# Designing a nanobody against human CPXM1

The target is human probable carboxypeptidase X1 (CPXM1).

Target sequence: TGCPPLGLESLRVSDSRLEASSSQSFGLGPHRGRLNIQSGLEDGDLYDGAWCAEEQDADPWFQVDAGHPTRFSGVITQGRNSVWRYDWVTSYKVQFSNDSRTWWGSRNHSSGMDAVFPANSDPETPVLNLLPEPQVARFIRLLPQTWLQGGAPCLRAEILAC

Starting nanobody, numbered sequentially along the chain: EVQLLESGGGEVQPGGSLRLSCAASGFTFSSYAISWYRQAPGKQREWVSTIYSGGKTNYAESVKGRFTISRDNAKNTLYLQMSSLRAEDTAVYYCARHGSKGDYAFDYWGQGTLVTVKP

Backbone model:
Amino acid sequence: TGCPPLGLESLRVSDSRLEASSSQSFGLGPHRGRLNIQSGLEDGDLYDGAWCAEEQDADPWFQVDAGHPTRFSGVITQGRNSVWRYDWVTSYKVQFSNDSRTWWGSRNHSSGMDAVFPANSDPETPVLNLLPEPQVARFIRLLPQTWLQGGAPCLRAEILAC
Amino acid sequence: EVQLLESGGGEVQPGGSLRLSCAASGFTFSSYAISWYRQAPGKQREWVSTIYSGGKTNYAESVKGRFTISRDNAKNTLYLQMSSLRAEDTAVYYCARHGSKGDYAFDYWGQGTLVTVKP
Repeated sequence: TGCPPLGLESLRVSDSRLEASSSQSFGLGPHRGRLNIQSGLEDGDLYDGAWCAEEQDADPWFQVDAGHPTRFSGVITQGRNSVWRYDWVTSYKVQFSNDSRTWWGSRNHSSGMDAVFPANSDPETPVLNLLPEPQVARFIRLLPQTWLQGGAPCLRAEILAC
Repeated sequence: EVQLLESGGGEVQPGGSLRLSCAASGFTFSSYAISWYRQAPGKQREWVSTIYSGGKTNYAESVKGRFTISRDNAKNTLYLQMSSLRAEDTAVYYCARHGSKGDYAFDYWGQGTLVTVKP
């Protein structure tokens, strides 16, 4: 009954359509922010299991370009899959755009303010948030608001869209 | 500031046991993989064991079955239980915090604790 995955997990959305405000390293870049992606196990393997913004990034965001106007209906997030360090986002906001320049937020009808979605509390359990109202846009951003104390904003995601 | 303080070293006869501790402060201990390394005089530093943030453990082949790594997240303390000790285990033992995977470097080290196994 709900909208299907856009395709972060399945790789239907290519790496070139994923962007972020910052990354701690190449192996924690936006191309790693895909639901269920797993870390490598060897010390020389550069790829870990999440996107992680730099710790000093005051306005972290993770962005998906759907490539065309798309009806976004929900977001699924996970924390960081890692053999080295666990991190996770505990709340986030969602924004949309048609041109990646002008953004509007998903709103909470009750308060009239931007909605804040509860996110993760462990590295692996996926958490689904349906948008209060689906939005038609080309771009969607997740904007971490809070995360594990003493850690960094890290996530893996899937987007539900029709 | 991140600090790692090793203790528990000493002299022991072959076949004996020792328990090393590493007290951690200045960071969220439970979120990091932490390792033990050792360095004998005149030799390169050698990896001994790692405990990962989720509790999984791994060991160098030379210590497997004799050493046990553990952590107490409530006390911010890493342990290494050593048994069946041999002369070749003589070394200064260090605990080290892993950085994020993309950094490669262990980003903080303790000052070490000496273990001497009499020949």

Every structure and binding outcome here is a computed prediction, not a measurement.

## Round 1

The binder takes Ser100 to Tyr and Ala105 to Asp, both in CDR3, and ranks as poorly as the start for predicted binding. Neither design settles into a reliable pose, so there are no contacts to compare. The start remains the running best.

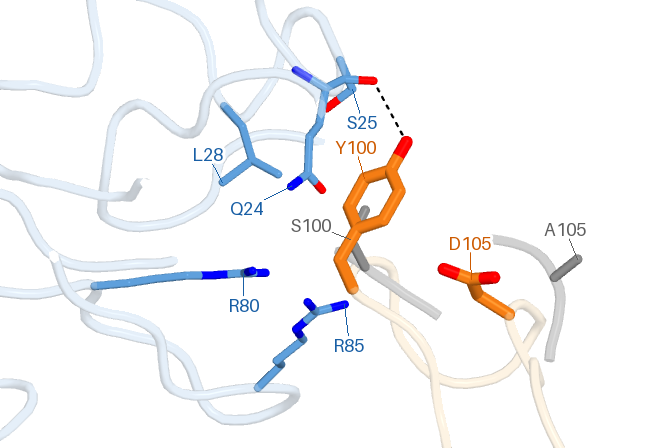
Ser100 to Tyr and Ala105 to Asp, with old side chains gray, new ones orange, and target residues including Gln24, Arg80 and Arg85 blue. Only one of the repeated predictions is pictured each time, with dashes for its possible hydrogen bonds; the text follows the consensus of the predictions, so the two can differ.

## Round 2

Thr50 to Arg in CDR2, together with Ala105 to Asp, brings a large predicted gain in complex formation. A defined pose appears, with binder Arg50 forming a salt bridge to target Asp43 and resting against target Trp84. Arginine suits this pair, offering positive charge to the acid and a broad surface to the ring. Binder Asp105 makes no lasting contact, so Arg50 is the likelier cause. Both swaps enter the running best.

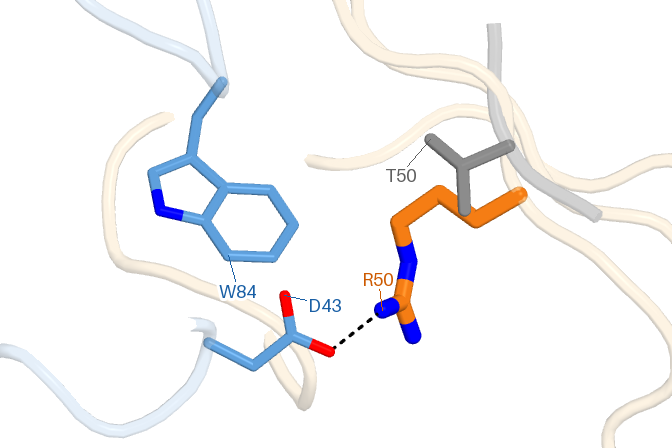
Thr50 to Arg beside target Asp43 and Trp84.

## Round 3

Ser31 to His, Lys56 to Tyr and Ser100 to Tyr, one in each CDR, leave the modelled binder far less sticky. In the running best, Ser31 pairs backbones with target Tyr86, Lys56 grazes target Leu41, and Ser100 hydrogen-bonds to target Gln24 and Arg80. The variant has no dependable pose to show which swap is responsible, and it is dropped.

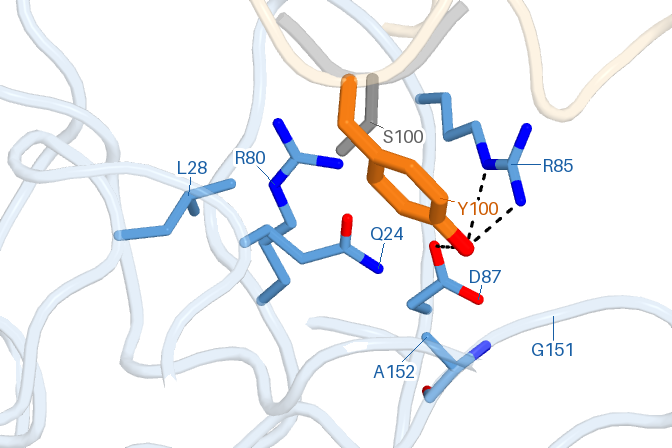
Ser100 to Tyr near target Gln24, Leu28, Arg80 and Arg85.

## Round 4

With Ser100 to Trp and Asp103 to Gly in CDR3, predicted affinity is compromised. Binder Trp100 spreads over target residues including Gln24, Leu28 and Arg85 and hydrogen-bonds to target Glu55, but gives up serine's side-chain bonds. Binder Gly103 removes an acid lying close to target Asp43, along with most of its packing. Binder Gly54 also loses a backbone hydrogen bond to target Tyr86. The added surface apparently fails to repay these losses, and neither swap is kept.

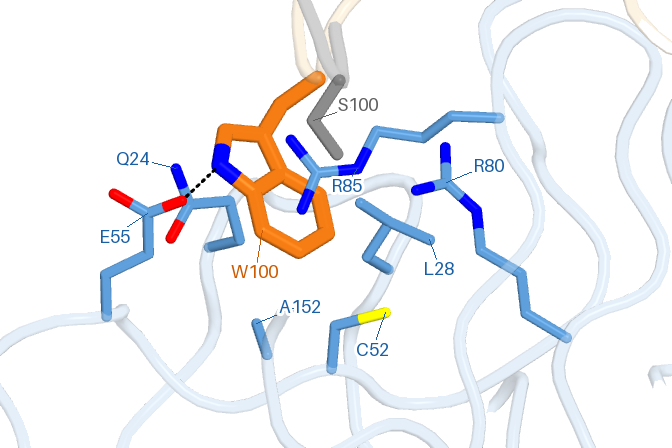
Ser100 to Trp among target Gln24, Leu28, Glu55, Arg80 and Arg85.

## Round 5

Next come Ser31 to His and Ser100 to Tyr, which hurt predicted binding. The pose that held the two serines against target Tyr86, Gln24 and Arg80 becomes uncertain. The setback is smaller than in round 3, suggesting that binder Tyr56 added harm there. The running best stands.

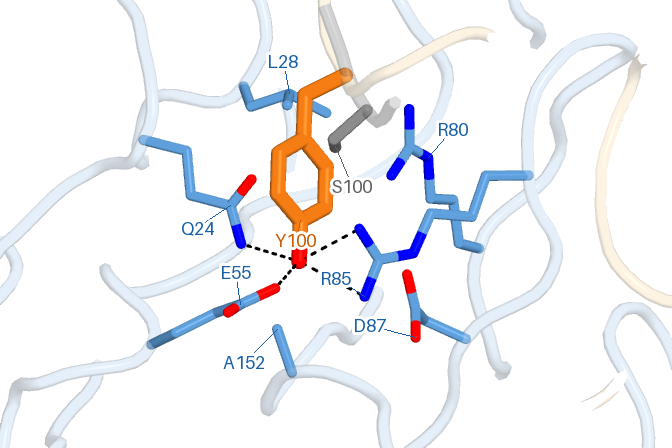
Ser100 to Tyr with target Gln24, Glu55, Arg80 and Asp87.

## Round 6

Against the running best, Ser100 to Tyr alone ranks lower for predicted binding. No reliable pose remains, so in this version of CDR3 the serine's hydrogen bonds to target Gln24 and Arg80 may help seat the loop. The swap is discarded.

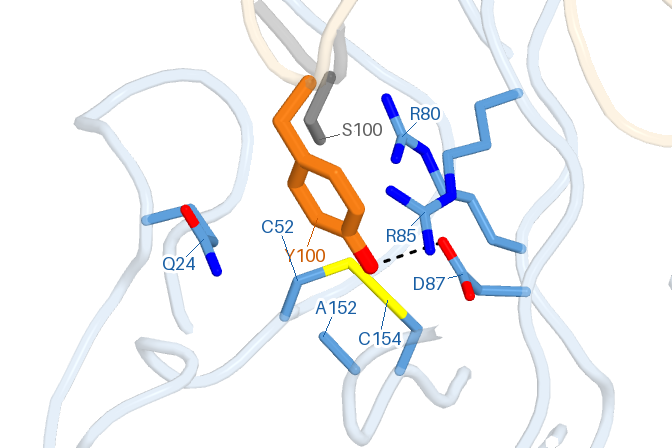
Ser100 to Tyr alongside target Gln24, Arg80, Arg85 and Cys154.

## Round 7

Ser53 to Thr, Gly99 to Asp, Ser100 to Tyr and Lys101 to Pro yield a computed gain in binding. In CDR2, Thr53 keeps serine's hydrogen bonds to the backbone of target Ser82 and Val83. With its extra methyl group, its packing extends from target Tyr86 to Val83 and Trp84.

In CDR3, Pro101 lies against target Leu46, Asp48 and Trp84, whereas lysine met target Gln24. Binder Tyr100 now leans on that glutamine, Asp99 skims target Arg80 and Arg85, and binder Asp103 no longer crowds the like charge of target Asp43. A rearranged loop may explain why tyrosine is tolerated here. All four swaps join the running best, with none individually credited.

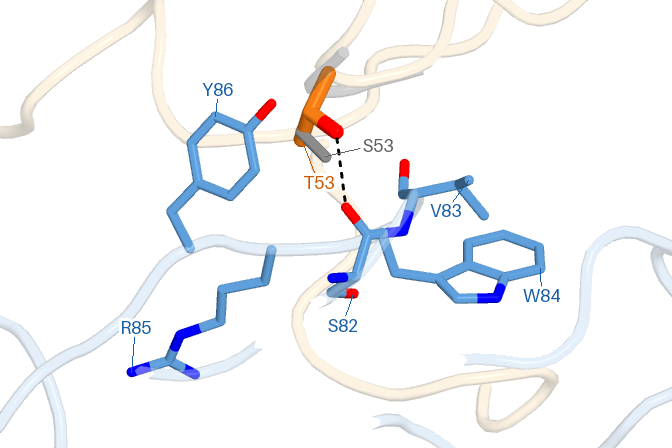
Ser53 to Thr against the target stretch from Ser82 to Tyr86.

## Round 8

Tyr52 to Glu and Gly54 to Tyr in CDR2, with Tyr100 to Met and Pro101 to Tyr in CDR3, make the binder much less sticky in the model. Binder Tyr52 had hydrogen-bonded to target Asp43 and covered target Val83 and Trp84. Glutamate removes that ring and could repel the acid. Replacing the glycine near target Tyr86 and the proline on Trp84 could also distort both loops. Without a credible pose these remain guesses, and the set is rejected.

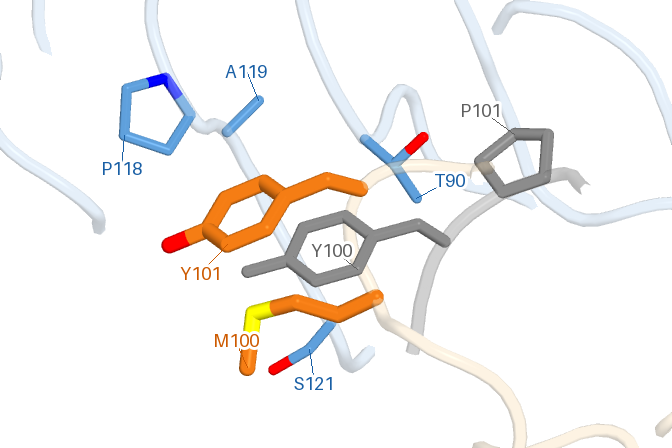
Pro101 to Tyr and Tyr100 to Met, with the old binder overlaid on the new pose, near target Thr90, Pro118, Ala119 and Ser121.

## Round 9

With Thr28 to Lys, Ser31 to His, Lys56 to Arg, Gly102 to Arg and Asp103 to Gly, expected affinity improves. In CDR1, His31 retains the backbone bond to target Tyr86 and adds packing against target Tyr86, Trp88 and Leu148, a patch suited to a ring. In CDR2, Arg56 hydrogen-bonds to the backbone of target Leu41, which lysine only brushed.

Binder residues 28, 102 and 103 hold no steady contacts, but CDR3 shifts. Its Asp99 gains a salt bridge to target Arg85 and its Tyr100 engages target Leu46, while Pro101 loses its earlier packing. The whole set becomes the running best.

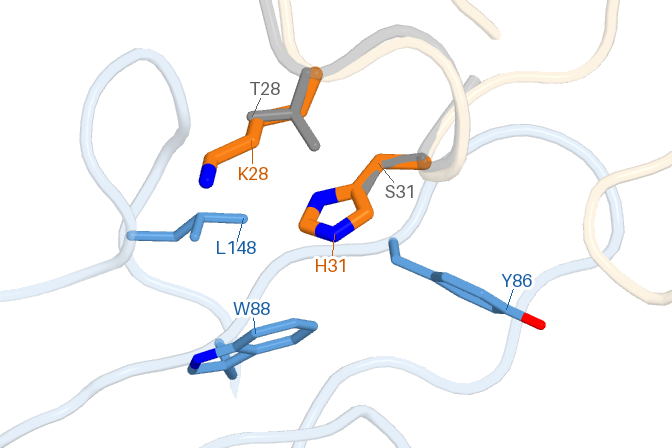
Ser31 to His and Thr28 to Lys, with target Tyr86, Trp88 and Leu148.

## Round 10

Consider Lys28 to Thr, Gly54 to Ser and Asn58 to Lys, which leave predicted binding about unchanged. In CDR2, Lys58 makes a salt bridge to target Asp43 where asparagine had no stable contact. The other two swaps add no contacts of their own. Binder Tyr100 trades target Leu46 for Arg80, possibly offsetting the bridge. The running best is retained.

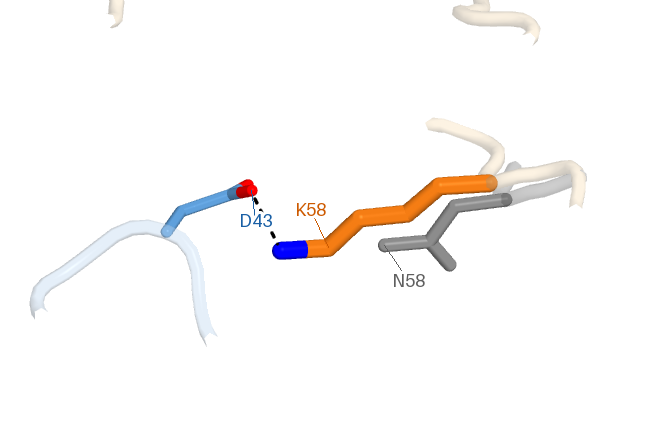
Asn58 to Lys beside target Asp43.

## Round 11

Asp99 to Ile and Arg102 to Met, both in CDR3, rank below the running best for modelled binding. Binder Met102 gains packing with target Leu46, but Ile99 cannot replace the salt bridge to target Arg85. Binder Tyr100 also loses its bonds to the backbone of target Leu46 and Tyr47, bonding to Asp48 instead. The polar losses plausibly outweigh the hydrophobic gain, and both swaps are dropped.

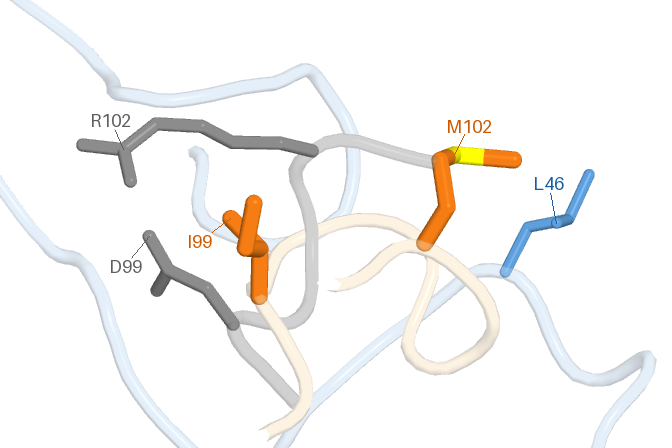
Arg102 to Met and Asp99 to Ile, with target Leu46 and the old binder overlaid on the new pose.

## Round 12

Lys28 to Thr, Asn58 to Lys and Phe106 to Tyr give a slight predicted gain in complex formation. Binder Lys58 again bridges to target Asp43 and also packs against it, this time without binder Tyr100 losing its contacts. Binder positions 28 and 106 stay off the target, making Lys58 the likeliest contributor. All three swaps pass into the running best.

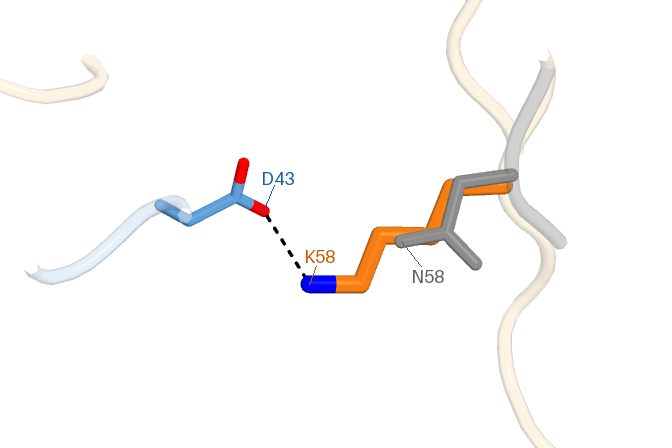
Asn58 to Lys with target Asp43.

## Round 13

Tyr104 to Ser in CDR3 leaves the modelled binder about as sticky as before. The tyrosine had bonded to the backbone of target Asp43 and Gly44 and lain against Asp43 and Trp84, and serine does none of this. New contacts may compensate, including a salt bridge from binder Lys58 to target Glu42. The running best keeps Tyr104.

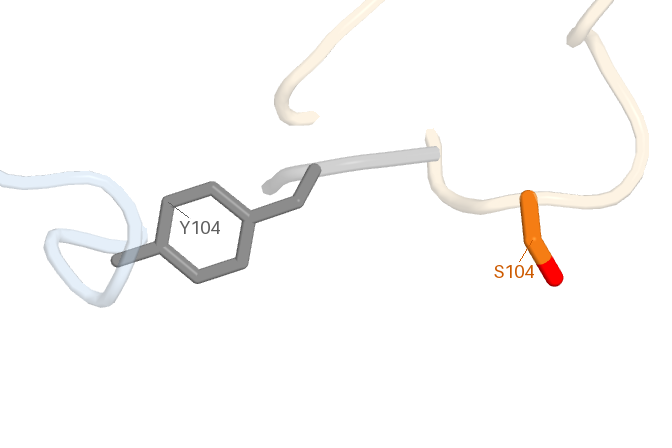
Tyr104 to Ser, with the old binder overlaid on the new pose and no target residue close enough to draw.

## Round 14

For Asp105 to Glu and Tyr106 to Phe, computed affinity is essentially unaltered. Both are conservative swaps at CDR3 positions with no persistent target contact before or after. Neither is carried forward.

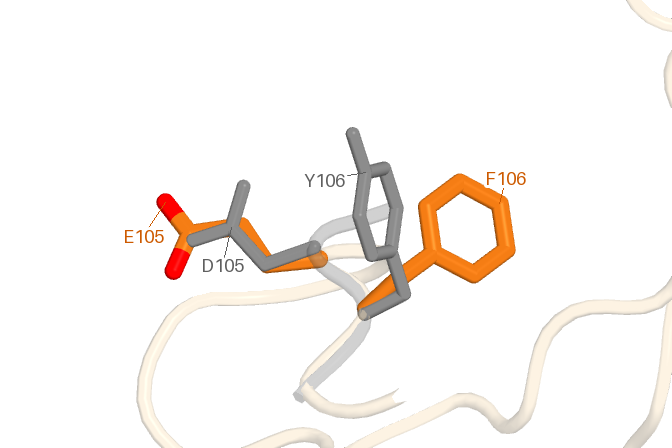
Asp105 to Glu and Tyr106 to Phe, with no target residue within drawing range.

## Round 15

Take Arg50 to Leu in CDR2, which hurts predicted binding. Leucine still rests on target Trp84 but cannot pair with target Asp43, and binder Lys58 switches from that acid to target Glu42. This single swap suggests that packing at position 50 cannot substitute for positive charge. Arg50 stays.

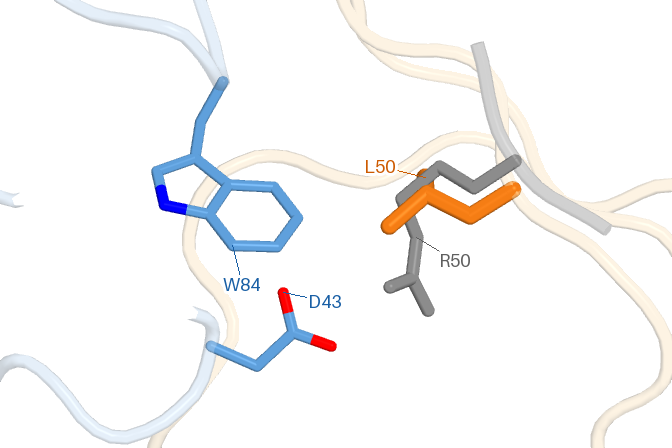
Arg50 to Leu beside target Asp43 and Trp84.

## What CPXM1 wants from a binder

The overall best is the round 12 design, predicted to bind far better than the start, with moderate confidence in its interface.

Final sequence: EVQLLESGGGEVQPGGSLRLSCAASGFTFSHYAISWYRQAPGKQREWVSRIYTGGRTKYAESVKGRFTISRDNAKNTLYLQMSSLRAEDTAVYYCARHDYPRGYDYDYWGQGTLVTVKP

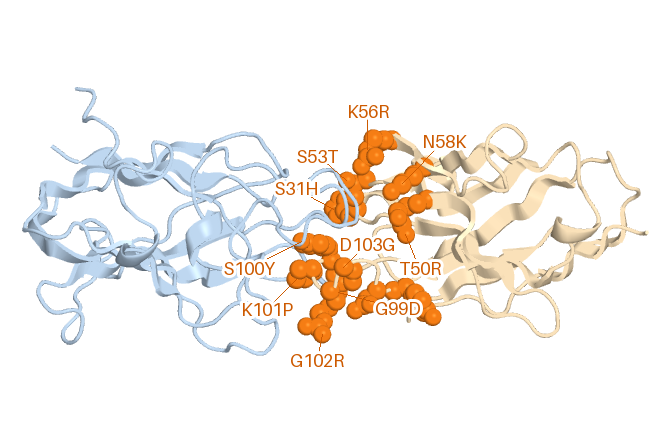
The whole final complex, with the target pale blue, the binder pale orange, and side chains that differ from the start as orange spheres.

The predictions favor a binder that grips two target loops, one around Asp43 and one from Ser82 to Trp88. Target Asp43 is best met by positive charge and hydrogen-bond donors, supplied by binder Arg50, Lys58 and Tyr52. Of these, only Arg50 is supported by a single swap. Target Arg85 pairs with an acid at binder position 99.

Target Trp84 is the centre of the packing, surrounded by binder Ala33, Arg50, Tyr52, Thr53, His98, Tyr100 and the replaceable Tyr104. Though tested only in groups, the favored binder also has a ring at 31, a small hydroxyl side chain at 53 and a long hydrogen-bond donor at 56.

The predictions argue against trading the charges at binder positions 50 and 99 for hydrophobic groups and, less directly, against an acid at 52 or tyrosine at 56. An aromatic residue at binder position 100 fares well only alongside other swaps, including its CDR3 neighbours, and a wider contact surface alone does not ensure better predicted binding.